Side-chain edits in a minibinder against Nodulation protein W

The target is Nodulation protein W from Steroidobacter.

Target sequence: MTTQSRETPEQMSGRNEIVYVVNDNPETRATICCYLEGAGLDTRACGSAAECLNESAATPPCCAILDIELPDMSGLDLQLELAALGVPIVFVTAYSEVTAIVRALKAGAVDLLQPPLSRDNVLVAVNAALDQYRRRRHAQVTLVEVRNRRARLTPRERQVMRLLVNGMMNKQIALDLGISEVTVQIHRGRIMDKMRARSFAHLVRMAQTLESSLDWEEFS

Starting minibinder: MSEELAEALREFAEAVDGEDAEPKFRALANLLKVAYFLFRRGGDPDEVIERIVREASPAFGLSEREREIFRRILREYAEEYERVRRRRRRRRR

The two are predicted to dock like this:
Amino acid sequence: MTTQSRETPEQMSGRNEIVYVVNDNPETRATICCYLEGAGLDTRACGSAAECLNESAATPPCCAILDIELPDMSGLDLQLELAALGVPIVFVTAYSEVTAIVRALKAGAVDLLQPPLSRDNVLVAVNAALDQYRRRRHAQVTLVEVRNRRARLTPRERQVMRLLVNGMMNKQIALDLGISEVTVQIHRGRIMDKMRARSFAHLVRMAQTLESSLDWEEFS
Amino acid sequence: MSEELAEALREFAEAVDGEDAEPKFRALANLLKVAYFLFRRGGDPDEVIERIVREASPAFGLSEREREIFRRILREYAEEYERVRRRRRRRRR
């Protein structure tokens, strides 16, 4: 009767996604965790920034709901640490300090919640953060795929692709590389095939994905 | 919501077209919540507005046009708050 795992691990766990709840007040932590777990989300409760960072090393968060004031460091400083790991943030704050709030938003905070917390407000904010996490994860997988496709291009094909996505026409590319327009057209076809581009616009978007991810060290 | 506020919001939406639109809308939504909270606690509206604009402009790279629309949104929001504060406006019909 047992042993038959029909559903994928993602469907069965549905909760590989872990929400960190970082708040030094035990009642607030318990309330937030209760709301989230009641909605079927897995949680990790931390009473301090240090506890959060230590736990996150072994079990990466999918998002975190933080108090802006924590006993051992500012929640803004914790946000910066978690942002380096790609973790979306929801803050709990009394909205009393404009500078801190703007810093939180600039650093990418998904939402800000004012106590007293309601179940609906917590769930809306956390689900938005999880949606952002999922979009980032999908984009990272997509980037890996595009990068692998680019790796299959020959050096000449990479040169042609670069000029193509910068808006050069076949004649211009041919002149720039010292080859015929027929040869350029052959390279364009091979580029479209190897990159699996559905259109020129799609090819440009893939190039933009690569460019945004490429470190300046490749050219600088 | 006043017509002036609605118009300013539409102008902001038109001004922030492009890849940076989403972060700017998210910032606007949250900073309006902050402004409302500060107005309710007795903050001087002009001072609150200028503090928010001063902080948000560089943080989100607001163009000069975007900054002026953002300021106007906050100003219209403050005027709407004052209108509603303790004296409700009677509506005809």
């Amino acid at each position: 009767m047992t042993t038959q795992s029909r559903e994928t691990p993602e469907q069965m766990s549905g909760r590989n996604e872990i929400v960190y709840v970082v708040n030094d007040n035990p009642e607030t932590r318990a309330t937030i965790c209760c709301y989230l777990e009641g909605a079927g989300l897995d949680t990790r409760a931390c009473g301090s920034a240090a506890e959060c960072l230590n736990e996150s090393a072994a079990t990466p968060p999918c998002c975190a709901i933080l108090d802006i004031e924590l006993p051992d460091m500012s929640g803004l400083d914790l946000q910066l640490e978690l942002a380096a790991l790609g973790v979306p943030i929801v803050f709990v704050t009394a909205y009393s300090e404009v500078t801190a709030i703007v810093r939180a938003l600039k650093a990418g905070a998904v939402d800000l919640l004012q106590p007293p917390l309601s179940r609906d407000n917590v769930l809306v904010a956390v689900n938005a953060a999880l949606d952002q996490y999922r979009r980032r994860r999908h984009a990272q997988v997509t980037l890996v795929e595009v990068r692998n496709r680019r790796a299959r291009l020959t050096p000449r094909e990479r040169q042609v692709m670069r000029l193509l996505v910068n808006g050069m026409m076949n004649k211009q590319i041919a002149l720039d590389l010292g080859i015929s327009e027929v040869t350029v057209q052959i390279h364009r076809g091979r580029i479209m095939d190897k990159m699996r581009a559905r259109s020129f616009a799609h090819l440009v978007r893939m190039a933009q994905t690569l460019e945004s991810s490429l470190d300046w060290e490749e050219f600088s | 919501m006043s017509e002036e506020l609605a118009e300013a919001l539409r102008e902001f939406a038109e001004a922030v077209d492009g890849e940076d639109a989403e972060p700017k809308f998210r910032a606007l939504a949250n900073l309006l919540k902050v402004a409302y909270f500060l107005f309710r606690r007795g903050g001087d509206p002009d001072e609150v507005i200028e503090r928010i604009v001063r902080e948000a402009s560089p943080a989100f790279g607001l163009s000069e046009r975007e900054r002026e629309i953002f300021r106007r949104i906050l100003r219209e929001y403050a005027e709407e708050y004052e209108r509603v504060r303790r004296r409700r406006r009677r509506r005809r019909r």

All structures and outcomes described here are computed predictions, unverified by measurement.

1. The first variant makes the binder edits L5S and F37G, and its predicted hold on the target is tighter. Position 5, in helix 1, has no steady target contact in either form. In helix 2, F37 packs against target A94, Y95 and Q114, whereas glycine only grazes target S96 and Q114. Its neighbours gain contacts: binder N30 hydrogen-bonds to the backbone of target V110, V34 reaches target Q114, and L38 meets target S96. Removing the ring may let the helix settle more closely, although the two edits are not tested separately. This variant becomes the current lead.

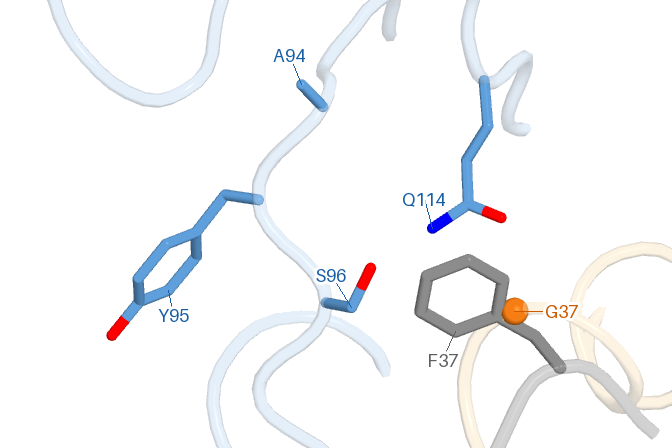
F37G near target A94, Y95, S96 and Q114, with the old side chain in gray, the new one in orange and target residues in blue. Each close-up shows one of several predicted models, with close polar atoms joined by dashes; the text follows the consensus of the predictions, so the two can differ.

2. N30L with R41K, both in helix 2, is predicted to make binding stronger. L30 gives up asparagine's hydrogen bond to target V110 and packs against target L105 and D111, plausibly a good use of a nonpolar side chain beside a target leucine. K41 rests on target Y95, where arginine lay against S96. Binder K33 also gains a hydrogen bond to the backbone of target L112, and V34 packs on that residue, while binder F60 loses contact with target V102. Both edits are carried forward.

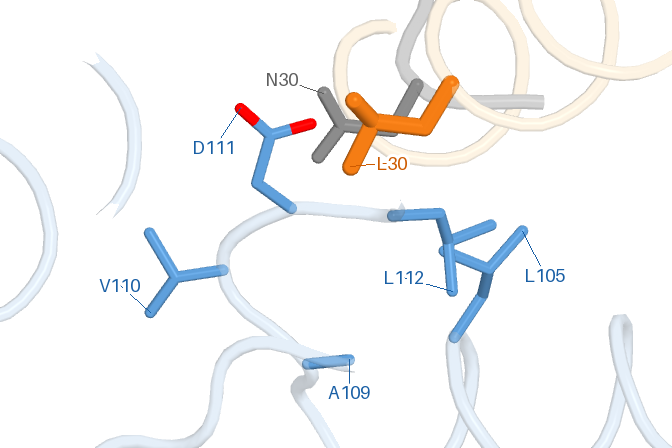
N30L with target L105, A109, V110, D111 and L112.

3. When A59E with E82Q is set against the current lead, the predicted advantage in binding goes to the lead. A59, in helix 3, lightly brushes target V102 and K106. Glutamate packs on V102 and makes a backbone hydrogen bond to K106, but forms no salt bridge with that lysine. Position 82, in helix 4, stays away from the interface. Binder K41 gains a hydrogen bond to the backbone of target A94, while K33 loses its bond to target L112. The longer side chain at 59 may shift how the binder sits. Neither edit is kept.

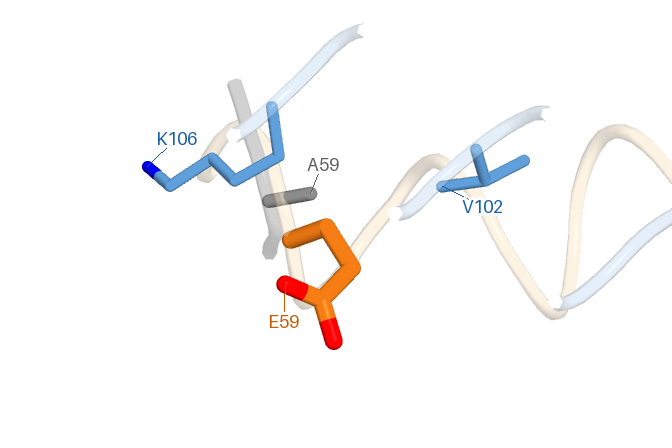
A59E beside target V102 and K106.

4. The variant carrying L31T and V34I is likely a far looser binder than the current lead. In the lead, these helix 2 residues cover a largely hydrophobic surface, L31 against target L105 and V34 against target I101, L112 and Q114. The variant cannot be placed reliably on the target, so its contacts are unknown. Threonine shortens one side chain and adds a hydroxyl, isoleucine enlarges the other, and either could spoil a close fit. Both are discarded.

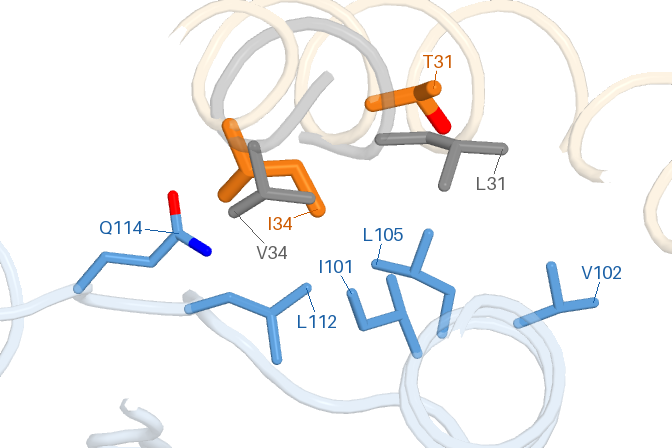
V34I and L31T with target I101, V102, L105, L112 and Q114.

5. In silico, L30F with E55L should lower affinity sharply. In the current lead, L30 lies on target L105 and D111, while E55 in helix 3 packs on target V98, T99 and V102 and hydrogen-bonds to T99. No dependable arrangement emerges for the variant. Phenylalanine may be too bulky at 30, and leucine at 55 cannot supply a side-chain hydrogen bond, but their effects cannot be separated. The lead stands.

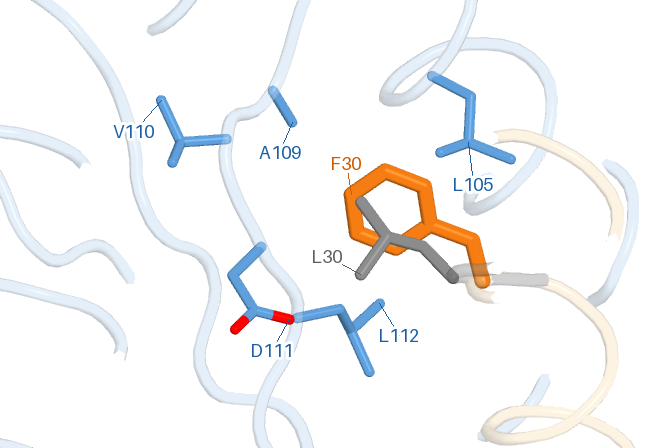
L30F near target L105, A109, V110, D111 and L112.

6. The next edits are K41R and A59E, and the modelled hold on the target is much looser. Arginine abandons lysine's packing on target Y95 and only skims S96. E59 lies against target V102 and K106, with a backbone hydrogen bond to the latter, and binder K33 again loses its bond to target L112. The loss is larger than when A59E accompanied the distant E82Q, which suggests that arginine at 41 adds a cost of its own. The current lead is retained.

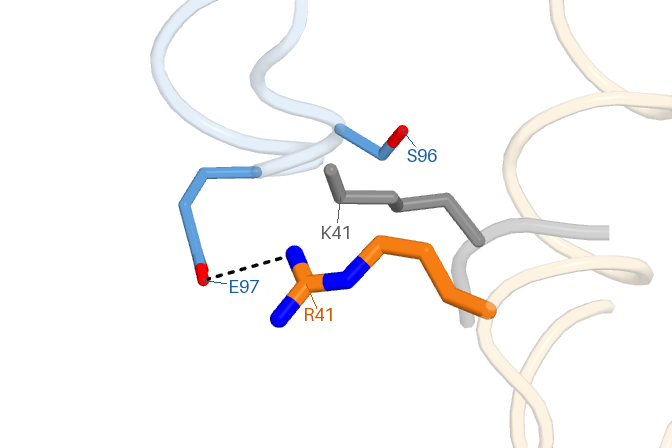
K41R near target S96 and E97, with the old binder superimposed on the new pose.

7. K41I with A59Y is expected to make binding much weaker. Isoleucine preserves the contact with target Y95, and tyrosine spreads across target V102, R103 and K106, with a backbone hydrogen bond to K106. However, binder K33 loses its bond to target L112, and E55 no longer packs on target T99. All three variants that enlarge A59 fare worse and lose the same K33 bond, so bulk here may displace the binder, even as it adds local contact. These edits are dropped.

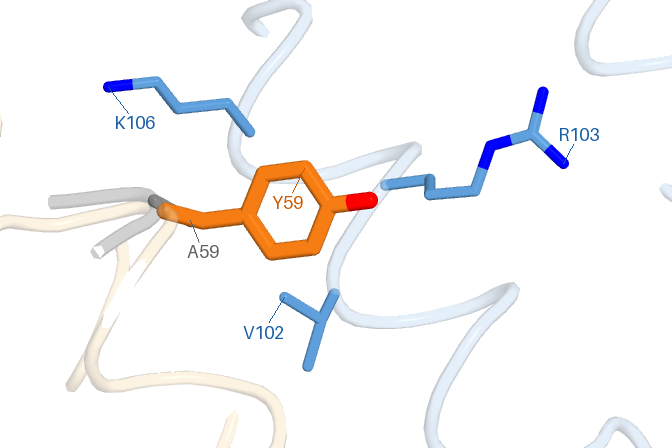
A59Y with target V102, R103 and K106.

8. Comparing L31F plus F60Y with the current lead gives the lead a large predicted advantage in binding. In the lead, L31 from helix 2 and F60 from helix 3 converge on target L105, with F60 also against target K106. The variant's position on the target is too uncertain to interpret. An extra ring or hydroxyl could crowd this shared patch, and a buried hydroxyl would need a polar partner. Neither edit is adopted.

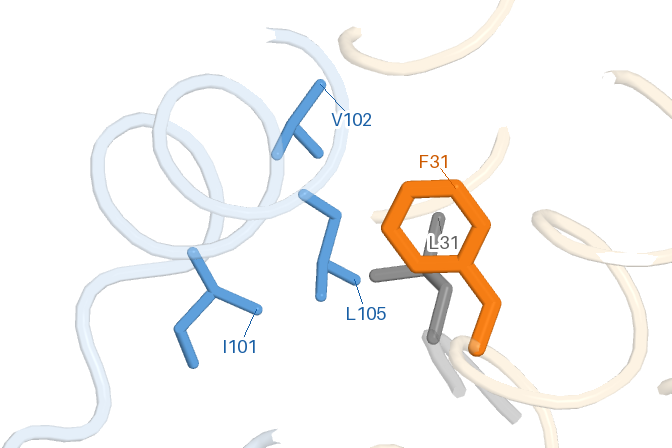
L31F beside target I101, V102 and L105.

9. With L38A and I52E, the binder is likely to be far looser than the current lead. L38 in helix 2 normally covers target V98 and I101, and I52 in helix 3 also meets V98. No reliable complex is predicted after the edits. Alanine removes much of the nonpolar cover and glutamate brings charge beside a valine, both plausible penalties on a hydrophobic surface. The lead is unchanged.

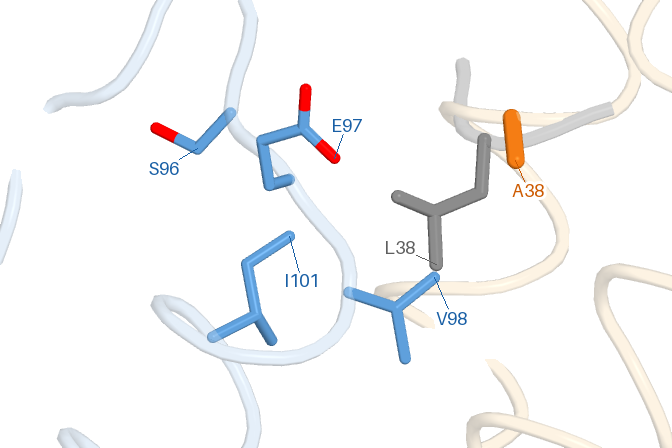
L38A near target S96, E97, V98 and I101, with the variant superimposed on the earlier design's pose.

10. By computation, L38M with E55H should lower affinity for the target. Methionine retains leucine's contacts with target V98 and I101. Histidine keeps the packing on target V98 and T99 and the hydrogen bond to T99, but does not reach V102. Binder R26 gains hydrogen bonds to the backbone of target A109 and V110, yet these do not rescue the variant. The lost V102 contact or methionine's greater flexibility may contribute, though the contacts give no clear explanation. Both edits are set aside.

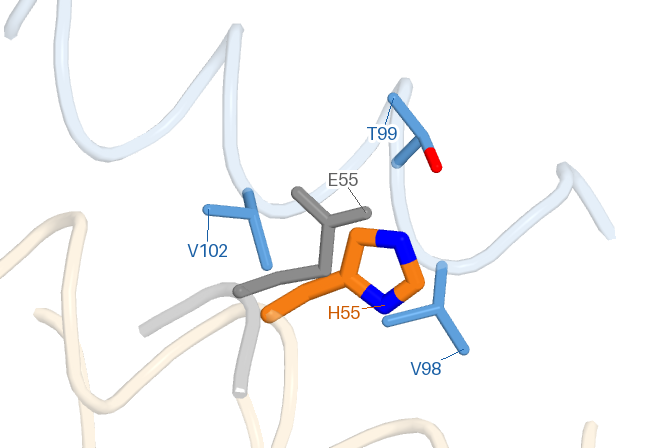
E55H with target V98, T99 and V102.

11. The edits A27G and R51T leave the predicted hold on the target much looser. Position 27, in helix 2, only grazes target L105 in either form. In helix 3, threonine keeps R51's packing on target V98 but loses its salt bridge to target E97, and binder V34 loses contact with target Q114. The missing polar interaction may matter, as may glycine's tendency to destabilise a helix. The current lead stays.

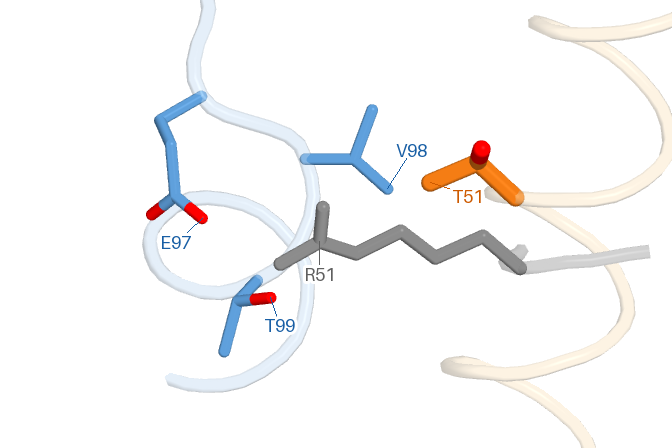
R51T near target E97, V98 and T99.

12. G37I with R51Y is predicted to make binding far weaker. In the current lead, G37 sits just within reach of target Y95 and Q114, while R51 pairs with target E97 and packs on V98. The variant has no trustworthy placement. Isoleucine restores bulk where its removal accompanied a gain in the first variant, consistent with limited room at 37, although tyrosine at 51 could also be responsible. Neither edit is carried forward.

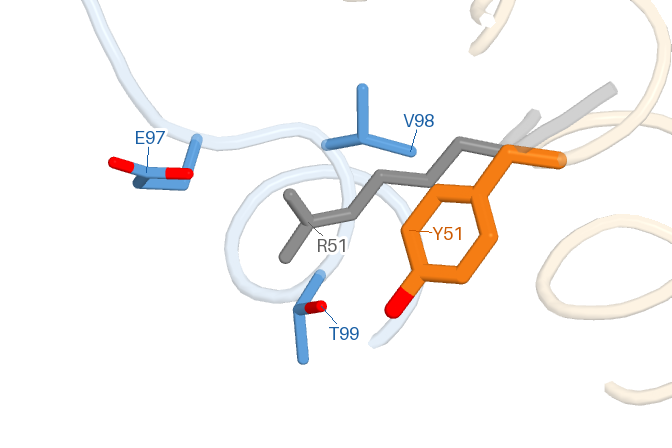
R51Y near target E97, V98 and T99, with the variant overlaid on the earlier design's pose.

13. K33R with A56M, against the current lead, is roughly a tie in predicted binding. Arginine in helix 2 preserves the salt bridge to target D111 but loses the hydrogen bond to the backbone of L112. In helix 3, methionine packs on target V102 and L105, where alanine only brushed V102. Added packing may offset the lost bond, or both may matter little; losing that bond evidently need not bring a decline. The lead is kept.

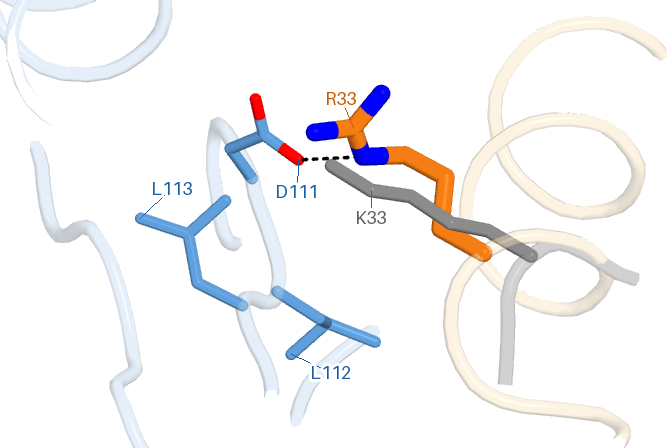
K33R with target D111, L112 and L113.

14. The variant with K41Y and R51H likely binds about as well as the current lead. Tyrosine, like lysine, packs on target Y95. Histidine stays against target V98 and exchanges the salt bridge to E97 for a hydrogen bond to T99. That salt bridge therefore appears dispensable, perhaps when another polar contact replaces it, as none did with threonine. The lead again remains in place.

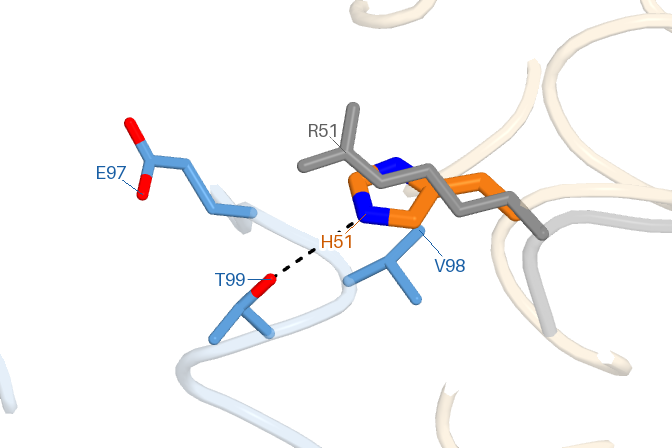
R51H beside target E97, V98 and T99.

15. In silico, R26H with P58E should raise affinity for the target. In helix 2, R26 has no steady target contact, and histidine only just reaches target V110. Position 58, in helix 3, makes no steady contact before or after. The contacts do not explain the gain; replacing proline might steady the helix, but neither edit is tested alone. Both are kept.

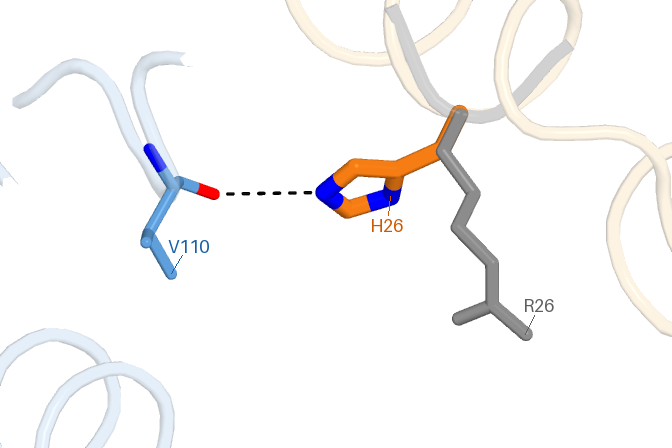
R26H near target V110.

This last variant is the best overall. It carries L5S, R26H, N30L, F37G, R41K and P58E, has a confidently modelled interface, and is predicted to bind far more strongly than the starting design.

Final minibinder: MSEESAEALREFAEAVDGEDAEPKFHALALLLKVAYGLFRKGGDPDEVIERIVREASEAFGLSEREREIFRRILREYAEEYERVRRRRRRRRR

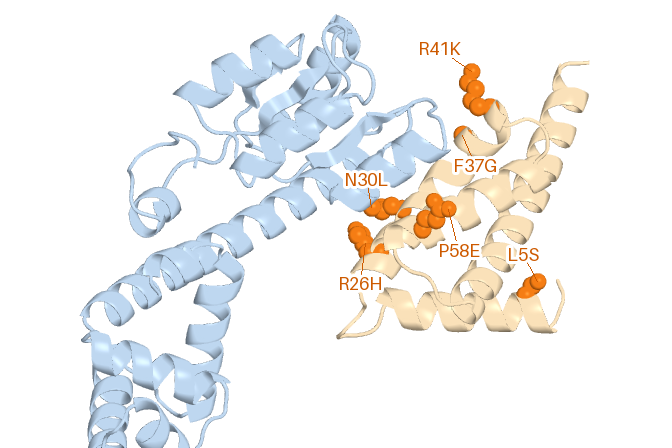
The whole final complex, with the target in pale blue, the binder in pale orange and side chains that differ from the start as orange spheres.

The predictions favor closely fitted nonpolar side chains from binder helices 2 and 3 over the target's V98, I101, V102, L105 and L112. Binder L30, L31 and F60 surround target L105, V34 covers target L112 and Q114, and L38 and I52 meet target V98. Around this core, they favor a positive side chain at binder 33 for target D111, glutamate at 55 to hydrogen-bond with target T99, and arginine or histidine at 51 for packing on target V98 with a polar contact nearby. Lysine at binder 41 lies on target Y95, and tyrosine appears tolerated there.

Small residues are favored at binder 37 and 59, as is glutamate over proline at 58 when paired with H26. With the caution that every edit was tested in a pair, the predictions argue against added bulk at 31, 34, 37 or 59, an aromatic ring at 30, arginine at 41, and shrinking or adding polarity to the nonpolar core.